Side-chain edits in a nanobody designed against PhnG

The target is the phosphonate C-P lyase system protein PhnG from Desulfobulbaceae.

Target sequence: MQIKRENLNDLLQEIAREDVQHLADRISRRAVIHILQHSTQHTLLVPVFDPVSQSRFYSGEALVTSAVVQVNGCNGWAMVMDDQPELALAIAVLDGAWGAVLFREDIARLVQQGIRSRTLTRQRQQNEVAATEVNFDLL

Starting nanobody, numbered sequentially along the chain: QVQLQESGGGLVQPGGSLRLSCAASGSISNFQAMGWYRQPPGKQREWVATIYLLGTTEYADSVKGRFAISRDNAKNTVYLQMNDLKPEDTAVYYCNAYWNGGKSWGQGTQVTVSS

Structure prediction before any mutation:
Amino acid sequence: MQIKRENLNDLLQEIAREDVQHLADRISRRAVIHILQHSTQHTLLVPVFDPVSQSRFYSGEALVTSAVVQVNGCNGWAMVMDDQPELALAIAVLDGAWGAVLFREDIARLVQQGIRSRTLTRQRQQNEVAATEVNFDLL
Amino acid sequence: QVQLQESGGGLVQPGGSLRLSCAASGSISNFQAMGWYRQPPGKQREWVATIYLLGTTEYADSVKGRFAISRDNAKNTVYLQMNDLKPEDTAVYYCNAYWNGGKSWGQGTQVTVSS
């Protein structure tokens, strides 16, 4: 799977928070880091597309945390779900490092672990739904 | 220039605890690393513990499980909680910080562990 920079913010949220934060700290030991926007909480209206009705509904408000950094002169950005100021800062550092062509191999390895974990979780959930339906009718 | 000032040192019996503080004259939220070193009597300065920008911590083998480093960005302060103190922990403890190529050291605080 080809890793695109625009997908980092979402994919890195699939990974254990501690692993993302540890890599960000490794990057910060070898790069010049400027925090342009400290982690800041926002409330967003969350539209949900209902595929049955093919329309959008607002499900309420979501708390997110965003951060902006510069890594060796390259801007990095993150927006994460919930109040997670450390994770937002960490993902922003990884995003900036990716743009600066720094630690890309390590970032890619971490993202691929997240992709595998998300795939296994979705497979397990699909199997549980399918097993539930089969159990109702067959077993 | 950021100045660091240690406090919390003193005399304590073996098995006792102390909490060292390192107050910075400015914001520490951009510091890529902050840490503690110590210089035992007649010996060279040795590393004790480090806390990084995102909260990762590292410890020297001699203090693992007994010491805990933490930071409070709102108070611009880094702490070293020292538990189960031993006579070999006797030293002058120094705080240091690293950011964007800059670094700073405190003047030190004496910790003495003696019966």
């Amino acid at each position: 799977m080809q890793i695109k920079r625009e997908n980092l913010n979402d994919l890195l949220q699939e990974i254990a928070r501690e692993d993302v934060q540890h890599l960000a700290d490794r990057i910060s030991r070898r790069a010049v880091i400027h925090i342009l926007q400290h982690s800041t909480q926002h409330t967003l209206l969350v539209p949900v597309f209902d595929p049955v009705s093919q329309s959008r509904f607002y499900s309420g408000e979501a708390l997110v945390t965003s951060a902006v950094v510069q890594v060796n002169g390259c801007n990095g950005w993150a927006m994460v779900m919930d109040d997670q100021p450390e994770l937002a800062l960490a993902i922003a550092v990884l995003d900036g490092a990716w743009g600066a062509v720094l630690f890309r191999e390590d970032i890619a390895r971490l993202v691929q672990q997240g992709i595998r974990s998300r795939t296994l979780t979705r497979q397990r959930q699909q199997n549980e739904v399918a097993a539930t339906e089969v159990n109702f009718d067959l077993l | 220039q950021v100045q660091l000032q240690e406090s919390g040192g003193g005399l304590v019996q073996p098995g006792g605890s102390l909490r060292l503080s390192c107050a910075a004259s400015g914001s520490i939220s951009n510091f890529q690393a902050m840490g503690w070193y110590r210089q035992p009597p007649g010996k060279q300065r040795e590393w004790v513990a480090t806390i990084y920008l995102l909260g990762t911590t590292e410890y020297a083998d001699s203090v693992k499980g007994r010491f805990a480093i933490s930071r409070d960005n709102a108070k611009n302060t880094v702490y070293l909680q020292m538990n189960d103190l031993k006579p070999e922990d006797t030293a002058v403890y120094y705080c240091n910080a690293y950011w964007n190529g800059g670094k700073s050291w405190g003047q030190g605080t004496q910790v003495t562990v003696s019966s």

All structures and changes in binding described here come from computation, not experiment.

Variant 1 changes the nanobody's Gln32 to Leu, Leu53 to Arg, Leu54 to Pro and Lys103 to Glu, and is predicted to weaken binding greatly. In the parent sequence, Gln32 in CDR1 hydrogen-bonds to the backbone of target Ser28 and Ala31, while the backbone of Leu53 and Leu54 in CDR2 bonds to target Asp25. Leucine lacks glutamine's amide and proline has no backbone NH, but the variant yields no reliable complex and no single edit can be blamed.

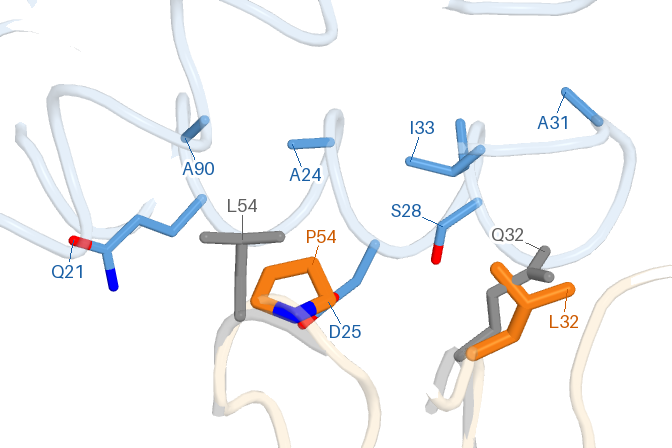
Leu54 to Pro and Gln32 to Leu, overlaid on the parent pose near target Asp25 and Ser28, with old side chains gray, new ones orange and target residues blue. In every panel, a dashed line is a polar contact in that particular model; some don't hold up in repeat predictions, and the text doesn't count them.

Variant 2, Leu53 to Lys, ranks far lower. Leu53 rests against target Leu89, and with lysine the nanobody cannot be placed with confidence. A charged group is probably ill suited to this hydrophobic contact, despite the acidic target Asp25 nearby.

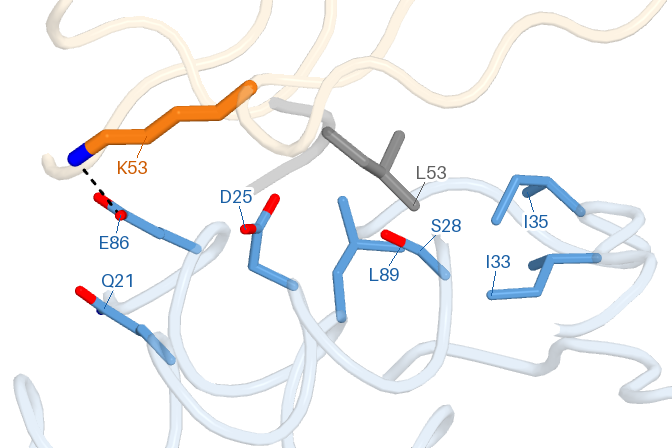
Leu53 to Lys, with target Asp25, Ile35 and Leu89.

Variant 3 combines Phe31 to Ala, Gln32 to Asn, Leu54 to Asp and Trp99 to Ser, and computed binding goes down sharply. Phe31 and Trp99 have no lasting contact with the target, whereas Leu54 nestles among target Gln21, Ala24, Asp25, Glu86, Leu89 and Ala90. No dependable pose emerges. The new charge at 54 and the shorter reach at 32 are both plausible causes.

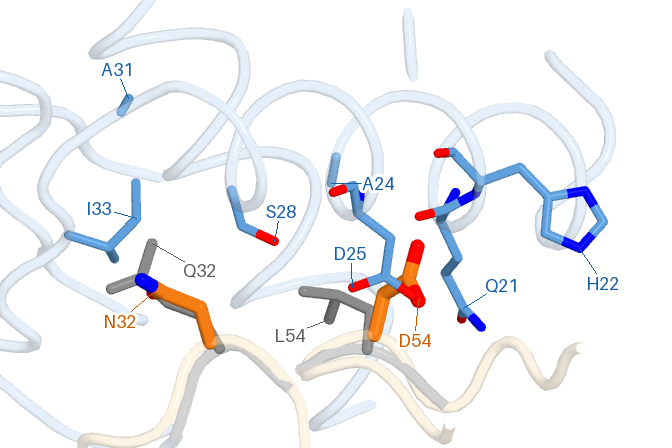
Leu54 to Asp and Gln32 to Asn, overlaid on the parent pose near target Ala24, Asp25 and Ser28.

Variant 4, Tyr52 to Ile, is far inferior by the score. The tyrosine, in CDR2, lies against target Asp25 and Arg29 on a helix, and the placement becomes uncertain without it. A branched aliphatic side chain probably cannot supply the broad, flat surface that a ring offers to arginine.

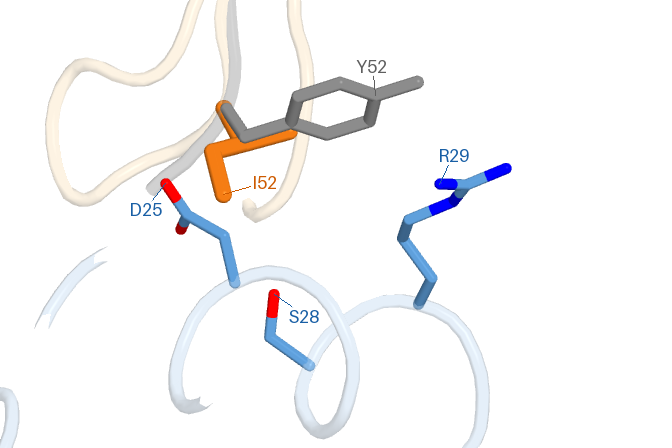
Tyr52 to Ile, overlaid on the parent pose near target Asp25 and Arg29.

Variant 5 carries Asn30 to Asp, Tyr52 to Phe, Thr56 to Ile and Asn100 to Ser, and is predicted to diminish binding greatly. In the parent, Asn30 touches target Ile35, Thr56 hydrogen-bonds to target Asp25, and Asn100 in CDR3 bonds to target His34 and the backbone of target Ile33. Losing the threonine hydroxyl may matter, but the variant has no trustworthy pose and the edits cannot be separated.

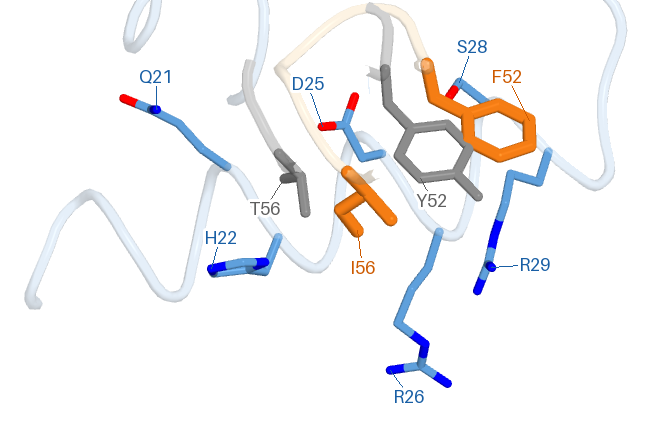
Thr56 to Ile and Tyr52 to Phe, with target His22, Asp25 and Arg29.

Variant 6, Asn30 to Ile, is predicted to strengthen binding and becomes the parent sequence. This CDR1 position touches Ile35, on a target strand, both before and after. The likely benefit is that a hydrophobic side chain replaces a polar amide against a nonpolar neighbor.

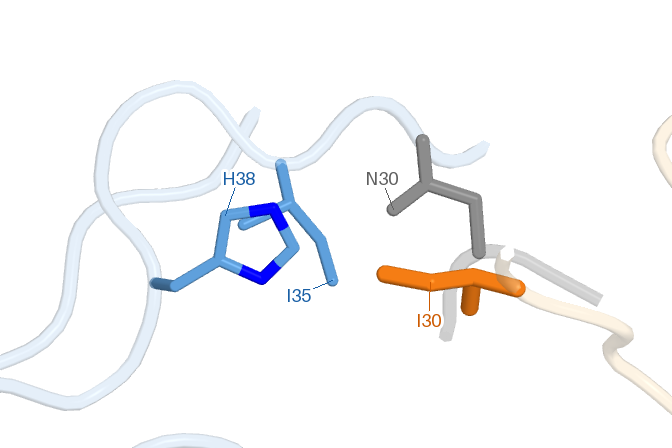
Asn30 to Ile, with target Ile35 and His38.

Variant 7, Leu54 to Asp, ranks far lower. The leucine occupies a pocket between target helices, lined by Ala24, Leu89 and Ala90 and flanked by Asp25 and Glu86. Aspartate gives no credible complex, probably because it would bury a negative charge beside those acidic residues. This edit alone could account for the result of variant 3.

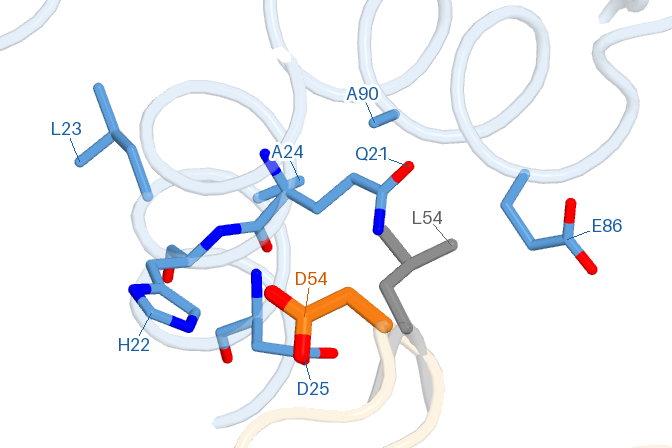
Leu54 to Asp, overlaid on the parent pose near target Ala24, Asp25 and Glu86.

Variant 8 makes the Tyr52 to Ile edit on the Ile30 parent, and computed binding falls steeply. Here the tyrosine hydrogen-bonds to target Arg29 as well as leaning on it and on target Asp25. Isoleucine again leaves the pose unresolved, which supports a preference for a ring.

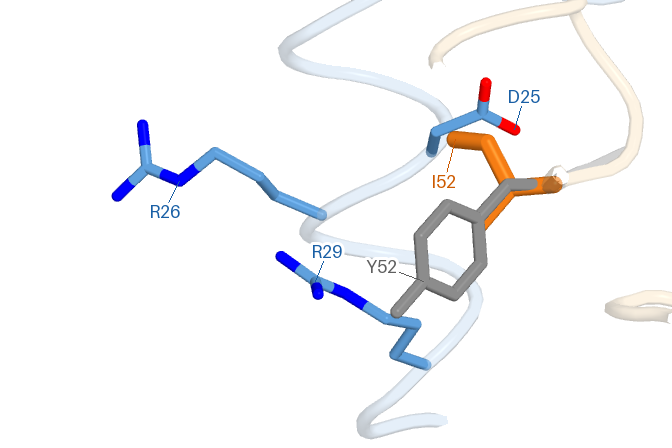
Tyr52 to Ile, overlaid on the parent pose near target Asp25, Arg26 and Arg29.

Variant 9, Leu53 to Arg, is predicted to weaken binding severely. In this parent, the only steady contact of Leu53 is its backbone hydrogen bond to target Asp25, yet arginine leaves no convincing pose. As with lysine, a long cationic side chain may fit poorly near target Leu89 and disturb the loop.

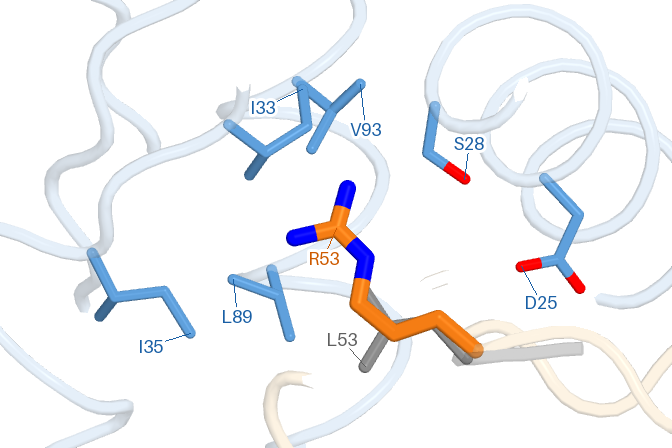
Leu53 to Arg, overlaid on the parent pose near target Asp25, Ile35 and Leu89.

Variant 10, Leu54 to Met, leaves computed binding essentially unchanged and is not carried forward. Methionine keeps the backbone hydrogen bonds to target Gln21 and Asp25 and sits in the same pocket, giving up target Glu86 and reaching target Val93. The pocket appears to accept hydrophobic side chains of different shapes.

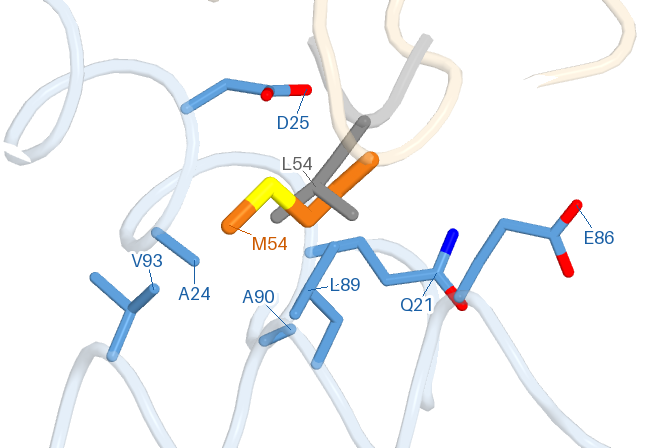
Leu54 to Met, with target Ala24, Leu89, Ala90 and Val93.

Variant 11, Ile30 to Leu, is inferior by the score. The isoleucine meets target Ile35, whereas leucine meets His38 in a target loop instead. Since the two side chains are isomers, shape probably matters here in addition to hydrophobicity.

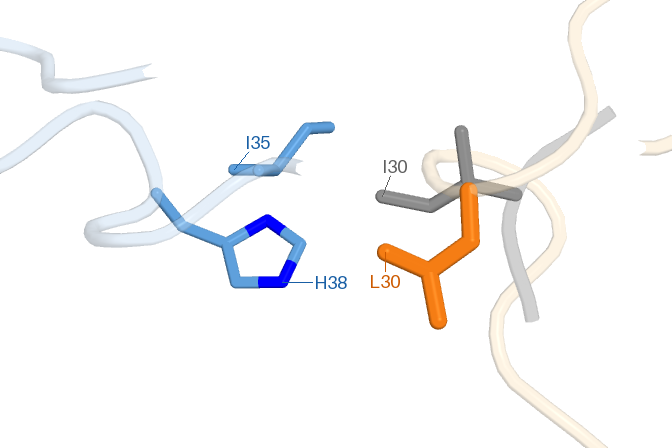
Ile30 to Leu, with target Ile35 and His38.

Variant 12, Leu54 to Phe, is predicted to boost binding and becomes the parent sequence. The ring reaches target Val93 and retains target Gln21, Ala24, Asp25, Leu89 and Ala90 as neighbors. The backbone bond to target Asp25 persists, while the bond to target Gln21 and the contact with target Glu86 drop out. Methionine reaches the same residues without a gain, so the contacts alone do not explain the result. A larger, rigid ring may simply fill the pocket better.

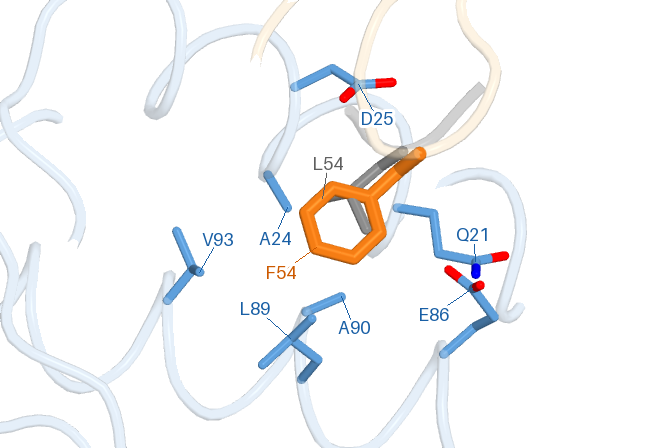
Leu54 to Phe, with the old nanobody overlaid on the new pose near target Leu89, Ala90 and Val93.

Variant 13 combines Ile28 to Trp, Tyr52 to Phe, Asn100 to His and Gly101 to Arg. It ranks higher, and all four edits are carried forward. Phe52 still lies against target Asp25 and Arg29, so the tyrosine hydroxyl seems dispensable. Asn100 touches target Val32 and bonds to the backbone of target Ile33, whereas His100 rests against target His34 and hydrogen-bonds to it. Positions 28 and 101 make no persistent target contact before or after. The pose also shifts, so that Gln32 gains a contact with target Ile33 and a bond to its backbone, and Leu53 regains target Leu89. The gain cannot be assigned to any one edit.

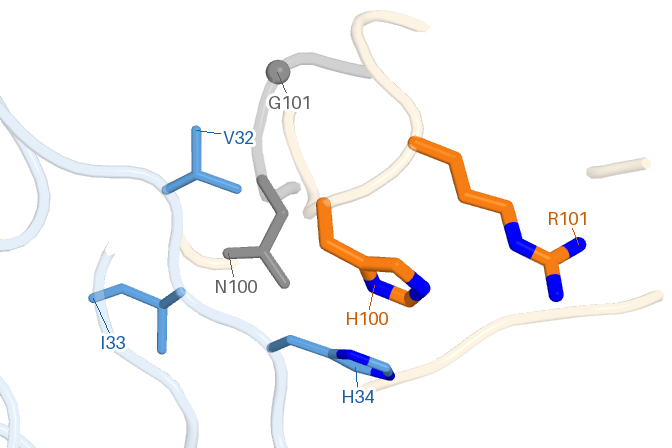
Asn100 to His and Gly101 to Arg, with the old nanobody overlaid on the new pose near target Val32, Ile33 and His34.

Variant 14 carries Ile30 to Pro, Phe52 to Leu, Phe54 to Leu and Tyr98 to His, and is far inferior by the score. In the shifted parent, Ile30 touches target His38, and proline keeps this contact while adding target Ile35. Leu52 keeps the neighbors of Phe52, Leu54 loses contact with target Leu89, and His98 loses the tyrosine's faint brush with target Val32. These modest changes do not fully explain so large a drop, although removing both CDR2 rings may contribute.

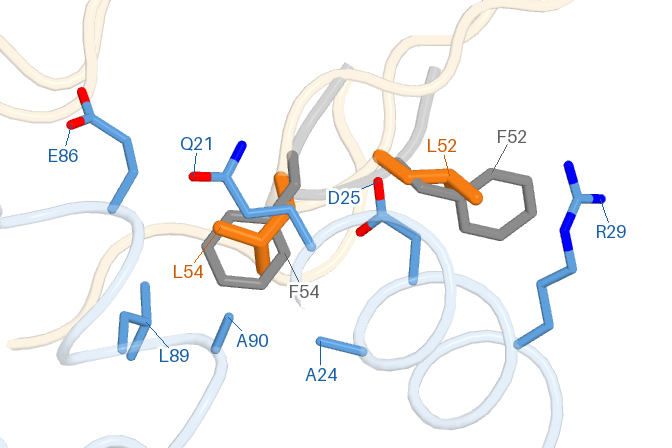
Phe54 to Leu and Phe52 to Leu, with target Asp25, Arg29 and Leu89.

Variant 15 changes Gln32 to Arg, Phe52 to Trp, Phe54 to Trp and Thr56 to Gly, and computed binding goes down markedly. It gives up the amide that bonds to the backbone of target Ser28, Ala31 and Ile33, along with the hydroxyl beside target Asp25. The tryptophans may also be too bulky, but without a reliable pose the cause remains open.

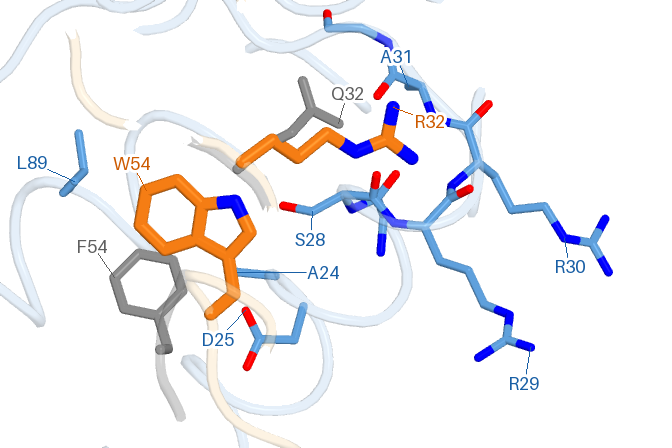
Phe54 to Trp and Gln32 to Arg, overlaid on the parent pose near target Ala24, Ser28, Ala31 and Leu89.

Variant 16 combines Ile30 to Val, Phe52 to Tyr, Leu53 to Ile and Phe54 to Tyr, and is predicted to diminish binding greatly. The edits look conservative, yet no well-defined complex results. Tyr52 is tolerated in earlier parents, so likelier causes are a hydroxyl in the pocket that holds Phe54, or altered branching where Leu53 meets target Leu89. Neither is tested alone.

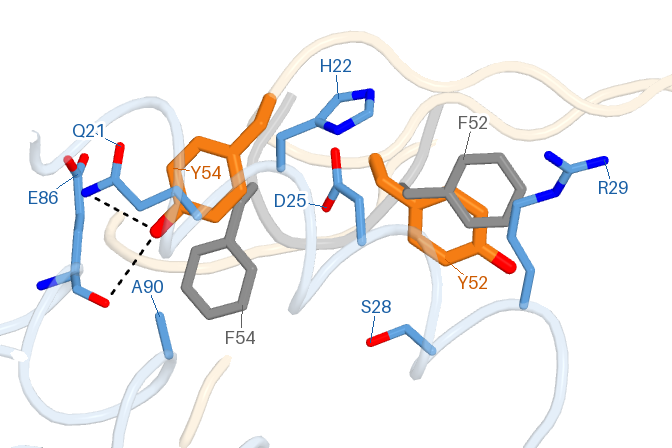
Phe54 to Tyr and Phe52 to Tyr, with target Asp25, Arg29, Glu86 and Ala90.

The best design is variant 13, which differs from the start by Trp28, Ile30, Phe52, Phe54, His100 and Arg101. It ranks far higher than the starting nanobody, and its predicted interface is moderately confident.

Final sequence: QVQLQESGGGLVQPGGSLRLSCAASGSWSIFQAMGWYRQPPGKQREWVATIFLFGTTEYADSVKGRFAISRDNAKNTVYLQMNDLKPEDTAVYYCNAYWHRGKSWGQGTQVTVSS

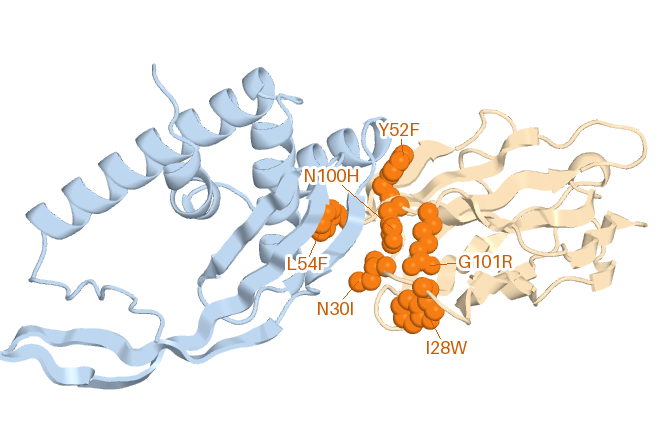
The whole final complex, with the target pale blue, the nanobody pale orange and side chains that differ from the start as orange spheres.

The predictions favor an interface built on CDR2. Nanobody residues 53 to 56 hydrogen-bond through their backbone to target Asp25, supported by the Thr56 side chain and a salt bridge from Glu58 to target Arg29. Position 54 favors a large hydrophobic side chain in the pocket by target Ala24, Leu89 and Ala90, with phenylalanine ahead of leucine and methionine. Position 52 favors a tyrosine or phenylalanine ring against target Arg29, and position 53 favors leucine beside target Leu89.

Outside CDR2, the predictions favor isoleucine at position 30, near target Ile35 and His38. The best design also uses Gln32 to bond to the target backbone and His100 to meet target His34, although neither position is tested alone. The clearest things to avoid are a positive charge at 53, a negative charge at 54 and isoleucine in place of the ring at 52.